# Shaping a nanobody against the exodeoxyribonuclease VII small subunit

The target, the exodeoxyribonuclease VII small subunit from Gammaproteobacteria: MSRDTYEANIAFIEQTVKRLERNEVSIDELETLAREFADARKFCADRLTRIESVVQATLGAEEDQSGERT

The starting nanobody: ELQLVESGGGLVQAGGSLTVSCAASGRTSSISDMGWSRQAPGKERELVAGINRNGSTKYADSVKGRFTISRDNAKNTLYLQMNSLKPEDTAMYYCAALTLTRYRTGLADLSFYWGQGTQVTVSG

The two are predicted to dock like this:
Amino acid sequence: MSRDTYEANIAFIEQTVKRLERNEVSIDELETLAREFADARKFCADRLTRIESVVQATLGAEEDQSGERT
Amino acid sequence: ELQLVESGGGLVQAGGSLTVSCAASGRTSSISDMGWSRQAPGKERELVAGINRNGSTKYADSVKGRFTISRDNAKNTLYLQMNSLKPEDTAMYYCAALTLTRYRTGLADLSFYWGQGTQVTVSG
């Protein structure tokens, strides 16, 4: 199953931590799992950065609209 | 950050024994799982043995009954005791560790580290 949404990546991150704490992951999977975990965290971080940019542009447009008088 | 330094490699005759060690330093409290992998010339790196947080171990079929992995959490040191060595055990042996860090924010970080390796050479 591909992880192509924010929610799916967050679920993978949380499930991975729980599996490790419960000793449910085989040692021979660990390097691949760490790489996939890093990818999931990057996906979520990139999505949050896009949301932040939209919010800042919206706030900036409101401030420009109210303050743009020369 | 975690650093892994292997030692104990060398030249040994077939049928002999050797112990390799891996000293971990840095953020050692975050170590979850550790293991040994090896790479022979012209071959891909392969898992040899692993040990998880609760002390459960796993071995490659090629080394079962001959190799024993152990760790000393107080010393942050991983060991591999190798008995009945064969020429095909000749390889660079690498220590590996997985770290899991939980932050108060609820965020977690998972990182995988390799050591530099120690050479084991088994001659006939």

The site is mostly helical. Target V17, L20, L30, A34 and F37 offer a hydrophobic surface to the nanobody's CDR3, with charges at target E21, E31 and R41. CDR2 meets the target loop containing N23, V25 and S26.

All structures and binding outcomes here are computed predictions, not laboratory measurements. Numbering is sequential along each chain, and residues belong to the binder unless marked as the target's. Each round mutates the parent, the best design so far.

## CDR1 and CDR2 at the target loop

Round 1. What's the verdict on D33->E/R53->F?

Result: Unfavourable, with weaker predicted binding. In the parent, D33 rests against target I27 and L30, while R53 grazes target L20, E21 and N23. The variant cannot be placed reliably, so its contacts offer no explanation. The parent stays.

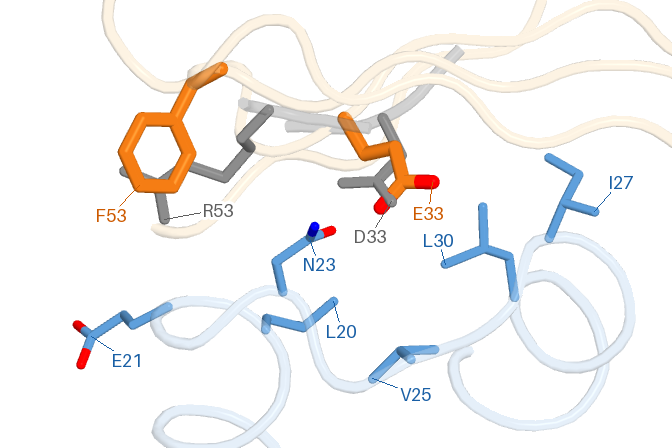
D33->E/R53->F near target E21, N23, I27 and L30, with old side chains gray, new ones orange and target residues blue. Each close-up shows one of several predicted models, with close polar atoms joined by dashes; a bond that most other predictions lack is treated as absent in the text.

Round 2. Is predicted binding increased, decreased or unchanged by N52->Q/R53->S?

Result: Increased, in the model. N52 simply lies against target N23. The longer glutamine keeps that contact, reaches target I27 and hydrogen-bonds to the backbone of target N23 and V25. S53 trades arginine's glancing contacts for a hydrogen bond to target N23. Neutral polar groups seem to suit this loop, although either mutation could supply the gain. Both carry forward.

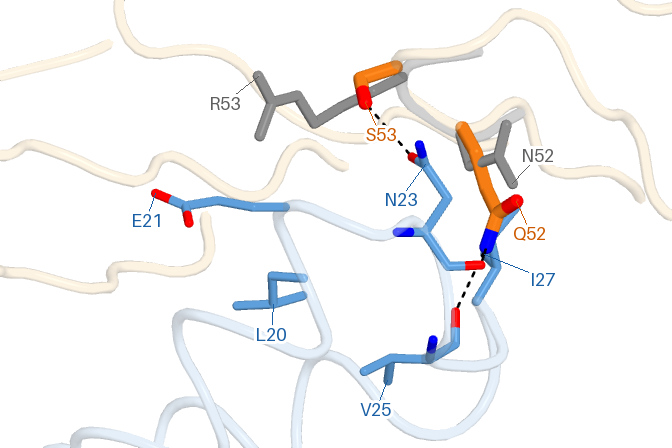
N52->Q/R53->S beside target N23, V25 and I27.

## The helical face and its borders

Round 3. Is the L100->D/F112->N variant expected to bind more tightly than the parent?

Result: No; predicted binding is far weaker. L100 covers target V17, and F112 lies on target L30 and E31. No dependable pose emerges for the variant, plausibly because small polar side chains replace hydrophobic packing poorly.

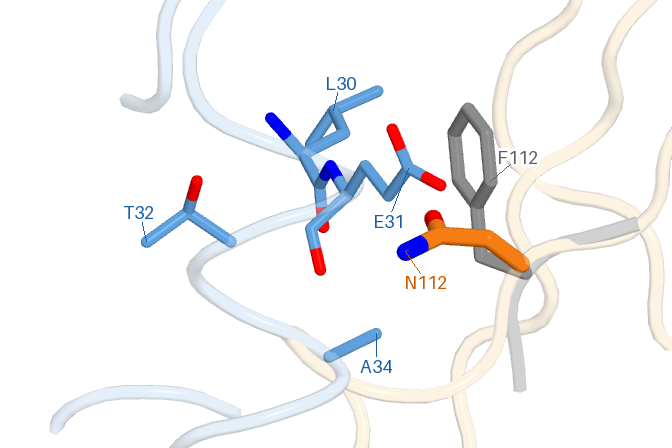
F112->N overlaid on the parent's pose, near target L30, E31 and A34.

Round 4. Would Q52->N/F112->L count as affinity maturation in the model?

Result: No, it sharply erodes predicted affinity, and the variant's placement is uncertain. Asparagine may fall short of the target backbone that Q52 reaches, while leucine offers target L30 and E31 less surface than phenylalanine. We cannot separate the two effects.

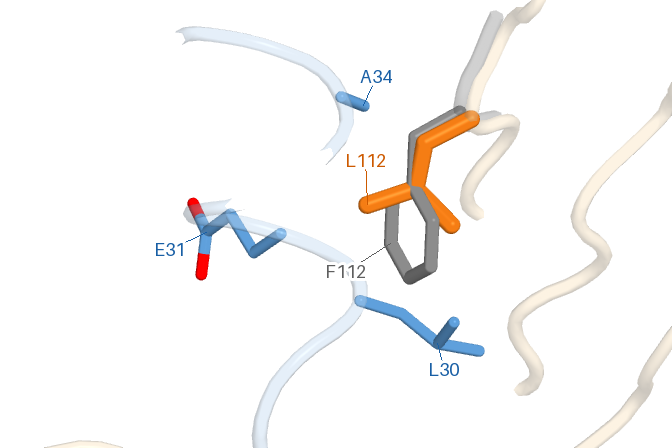
F112->L beside target L30, E31 and A34.

Round 5. Does G50->I/N54->P improve modelled recognition of the target?

Result: No, predicted recognition worsens greatly. G50 only brushes target I27, and N54 sits against target N23. With no reliable new pose, we can only infer that isoleucine crowds the site or that proline distorts CDR2.

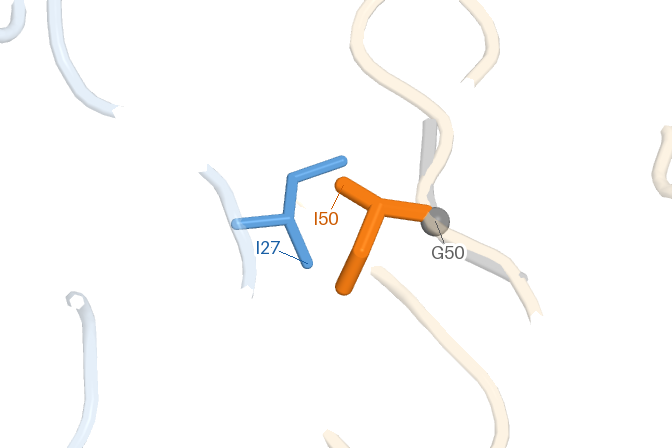
G50->I superimposed on the parent's pose, beside target I27.

Round 6. What's the verdict on R102->F/L110->F?

Result: Strongly unfavourable for predicted binding. R102 forms a salt bridge with target E21, and L110 nestles among target L20, A34 and F37. Phenylalanine cannot supply the charge at 102 and may be too bulky at 110, though the variant's geometry is unresolved.

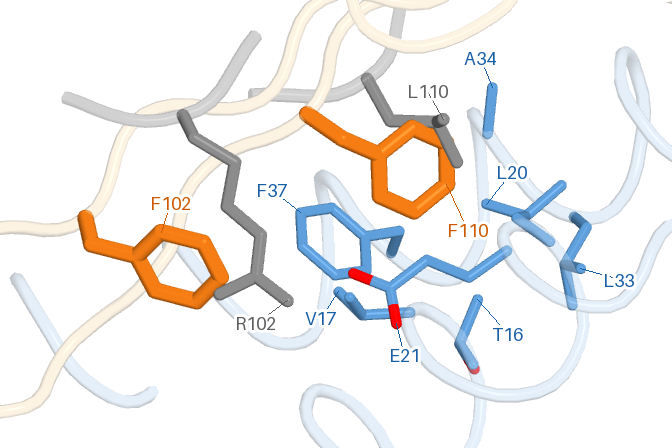
R102->F/L110->F among target L20, E21, A34 and F37.

Round 7. Does I51->V/R102->N raise predicted binding, lower it or leave it alone?

Result: Predicted binding falls. I51 makes only marginal contact with target I27, so removing the charge that pairs with target E21 is the likelier cause. That remains an inference, with two mutations and no trustworthy pose.

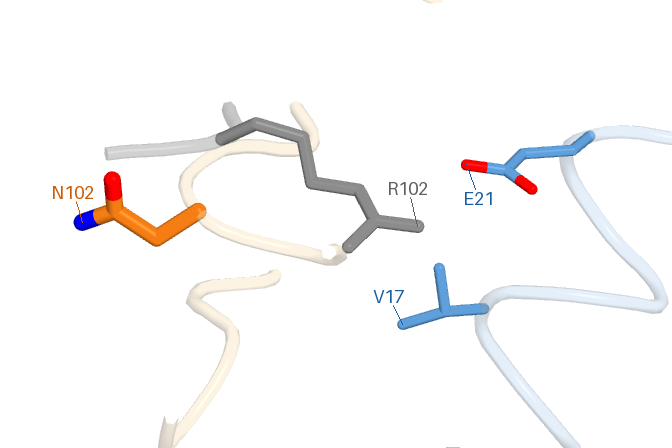
R102->N near target V17 and E21.

Round 8. Should we expect D33->S/N54->D to bind more tightly than the parent?

Result: No; computed binding is much weaker. The parent's D33 touches target L30, and N54 touches target N23. The mutations remove a negative charge from CDR1 and add one to CDR2, but the model settles on no arrangement that shows which matters.

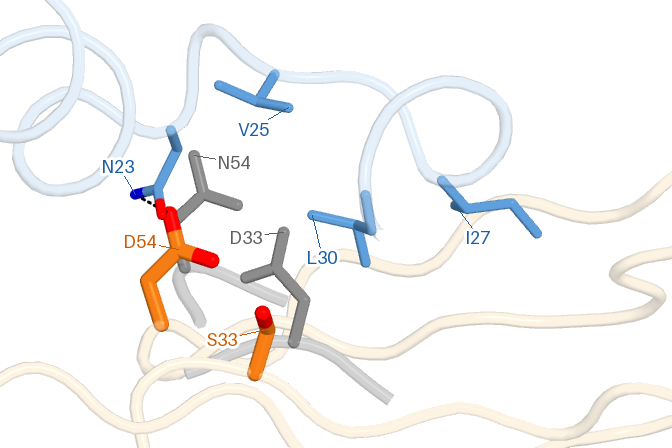
D33->S/N54->D near target N23, V25, I27 and L30.

Round 9. Would R102->Y/F112->R be predicted to mature affinity?

Result: No, modelled affinity drops steeply, and the pose is uncertain. Tyrosine cannot reproduce the salt bridge to target E21. Arginine at 112 might in principle pair with target E31, but it probably covers target L30 less well than phenylalanine.

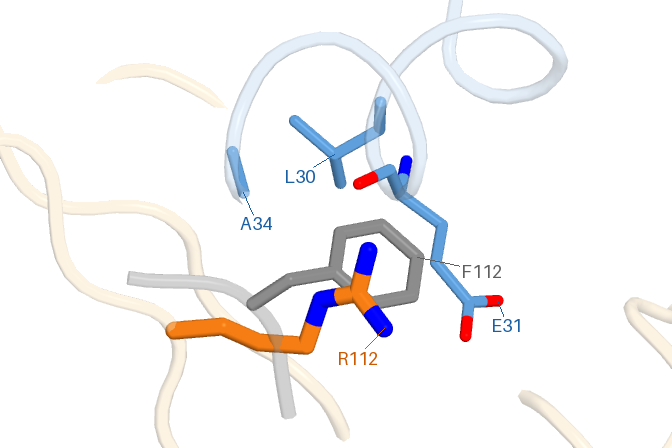
F112->R beside target L30, E31 and A34.

## CDR3 around target F37 and R41

Round 10. Does L98->M/D109->Y confer better predicted recognition?

Result: No, recognition is computed to be far worse. L98 fits against target L20 and L30, while D109 pairs with target R41. Flexible methionine may fit less snugly, or tyrosine may be too large; there is no firm pose to tell us. The round 2 design remains the parent.

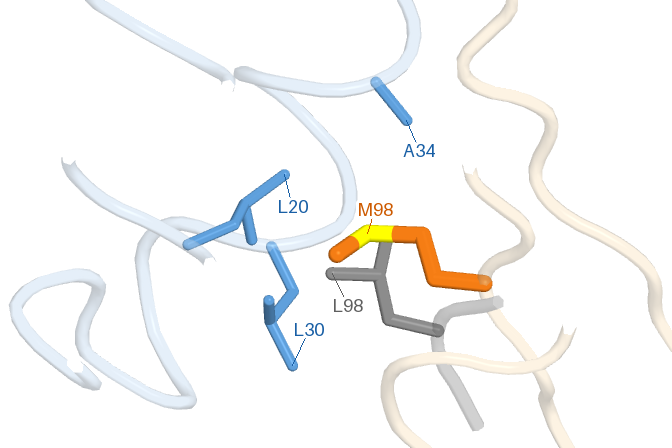
L98->M near target L20, L30 and A34.

Round 11. What's the verdict on A108->P?

Result: Favourable: predicted binding improves. Alanine only skims target V17, F37 and R41. Proline presses against target I13, V17 and F37, and its backbone hydrogen-bonds to target R41. Neighbouring L107 also gains packing and a backbone hydrogen bond with that arginine, while D109 loses its salt bridge to it.

This single mutation earns the credit. Its ring probably fills a hydrophobic gap and steadies the loop, outweighing the lost charge pair. P108 joins the parent.

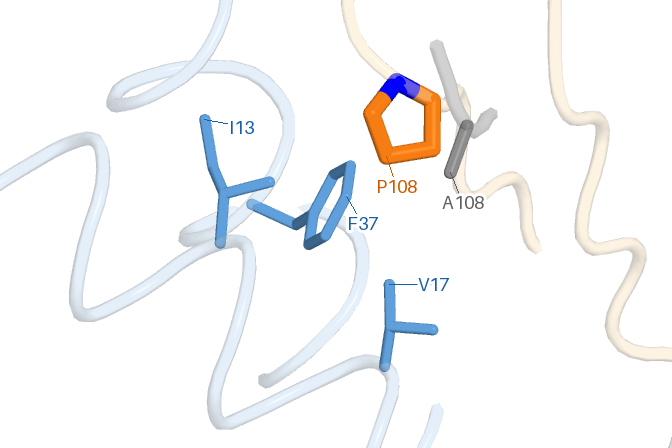
A108->P beside target I13, V17 and F37.

## The target loop and the adjoining helix

Round 12. Is modelled binding increased, decreased or unchanged by Q52->N/N54->Q?

Result: Decreased, by prediction. Q54 keeps the contact with target N23 and adds a hydrogen bond, and L107 gains contact with target I10. N52 also bonds to target N23, but Q52's bonds to the backbone of target N23 and V25 are gone. Those may be worth more than their replacements.

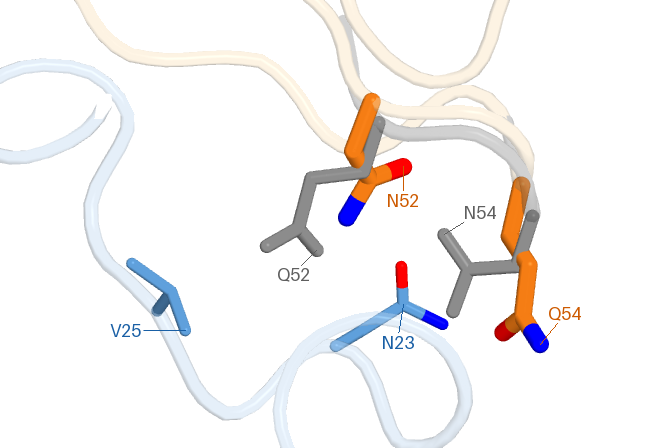
Q52->N/N54->Q beside target N23 and V25.

Round 13. Is D33->E alone predicted to bind more tightly than the parent?

Result: No; modelled binding is far weaker. Both side chains lie against target L30. Elsewhere, L107 gains target I10 and D109 recovers its salt bridge to target R41, while L110 loses target A34. These mixed shifts do not explain so large a drop.

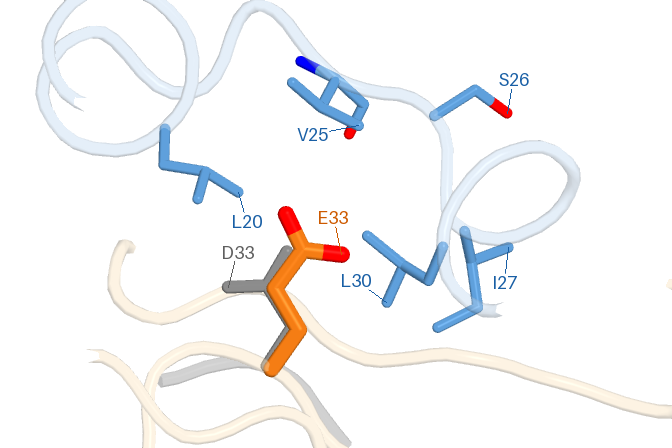
D33->E near target L20, I27 and L30.

Round 14. Would L110->K be an affinity-maturing mutation in the model?

Result: No, it severely erodes predicted affinity. Leucine occupies the patch formed by target L20, A34 and F37. The variant has no convincing pose, probably because burying lysine's charge there is costly. The round 11 design is still the parent.

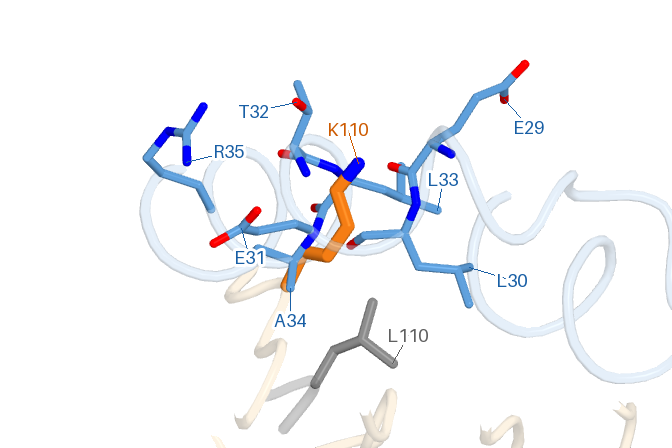
L110->K laid onto the parent's pose, near target L30, L33 and A34.

## Position 58 and target S26 to D28

Round 15. Does K58->E/D109->E improve computed recognition?

Result: Yes, predicted recognition improves. K58 hydrogen-bonds to target S26 and forms a salt bridge with target D28. Glutamate gives up the bridge but keeps the hydrogen bond, lies against target S26 and I27, and bonds to the latter's backbone. Exposed backbone NH groups at the start of a helix often welcome a carboxylate, which may apply here.

Meanwhile, E109 rests on target R41, which D109 only grazes, and L107 gains target I10. Either mutation could be responsible, and both carry forward.

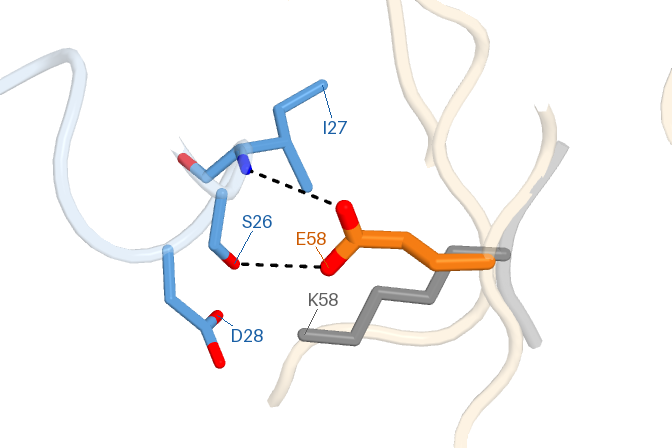
K58->E beside target S26, I27 and D28.

Round 16. What's the verdict on E58->K/F112->L?

Result: Unfavourable, with weaker predicted binding. Lysine restores the bridge to target D28 but loses the contacts with target I27. L112 keeps target E31 and lets go of target L30. L110 also loses target A34, and framework W114 loses its hold on target E31. New contacts, R45 pairing with target E31 and Q52 touching target I27, apparently do not compensate. The parent stays.

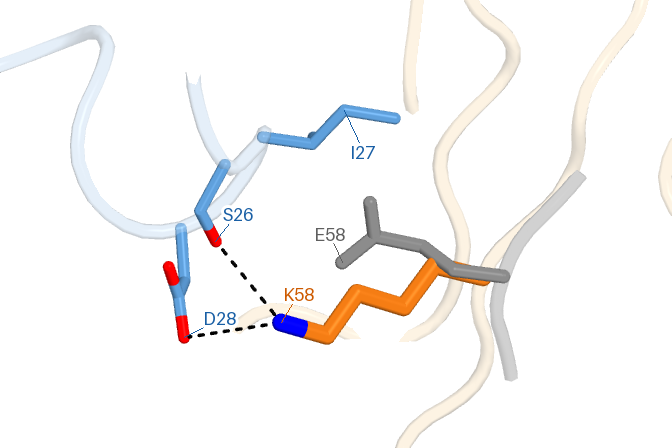
E58->K beside target S26, I27 and D28.

## The whole interface

The best design comes from round 15 and carries N52->Q/R53->S/K58->E/A108->P/D109->E: ELQLVESGGGLVQAGGSLTVSCAASGRTSSISDMGWSRQAPGKERELVAGIQSNGSTEYADSVKGRFTISRDNAKNTLYLQMNSLKPEDTAMYYCAALTLTRYRTGLPELSFYWGQGTQVTVSG

It is predicted to bind far better than the start, with moderate confidence in the modelled interface.

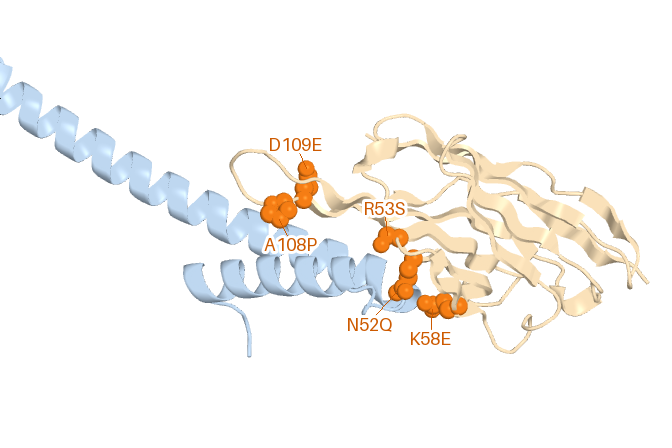
The final complex, with the target pale blue, the binder pale orange and side chains that differ from the start as orange spheres.

What does this target want? Along its helices, the predictions favour a hydrophobic CDR3, with L98, L100, L107, L110 and F112, and proline at 108 against target I13, V17 and F37. Around that surface, R102 pairs with target E21, W114 bonds to target E31, and the backbone at 107 and 108 holds target R41, with E109 alongside. At the target loop, they favour polar side chains that reach its backbone, Q52 and E58, supported by S53 and N54, although these preferences rest on paired mutations.

The clearest things to avoid are lysine at 110 and lengthening D33 to glutamate. Every pair that replaces R102 or F112 also weakens predicted binding. An extra salt bridge is no guarantee of a gain: here, close packing and backbone hydrogen bonds appear to be better guides.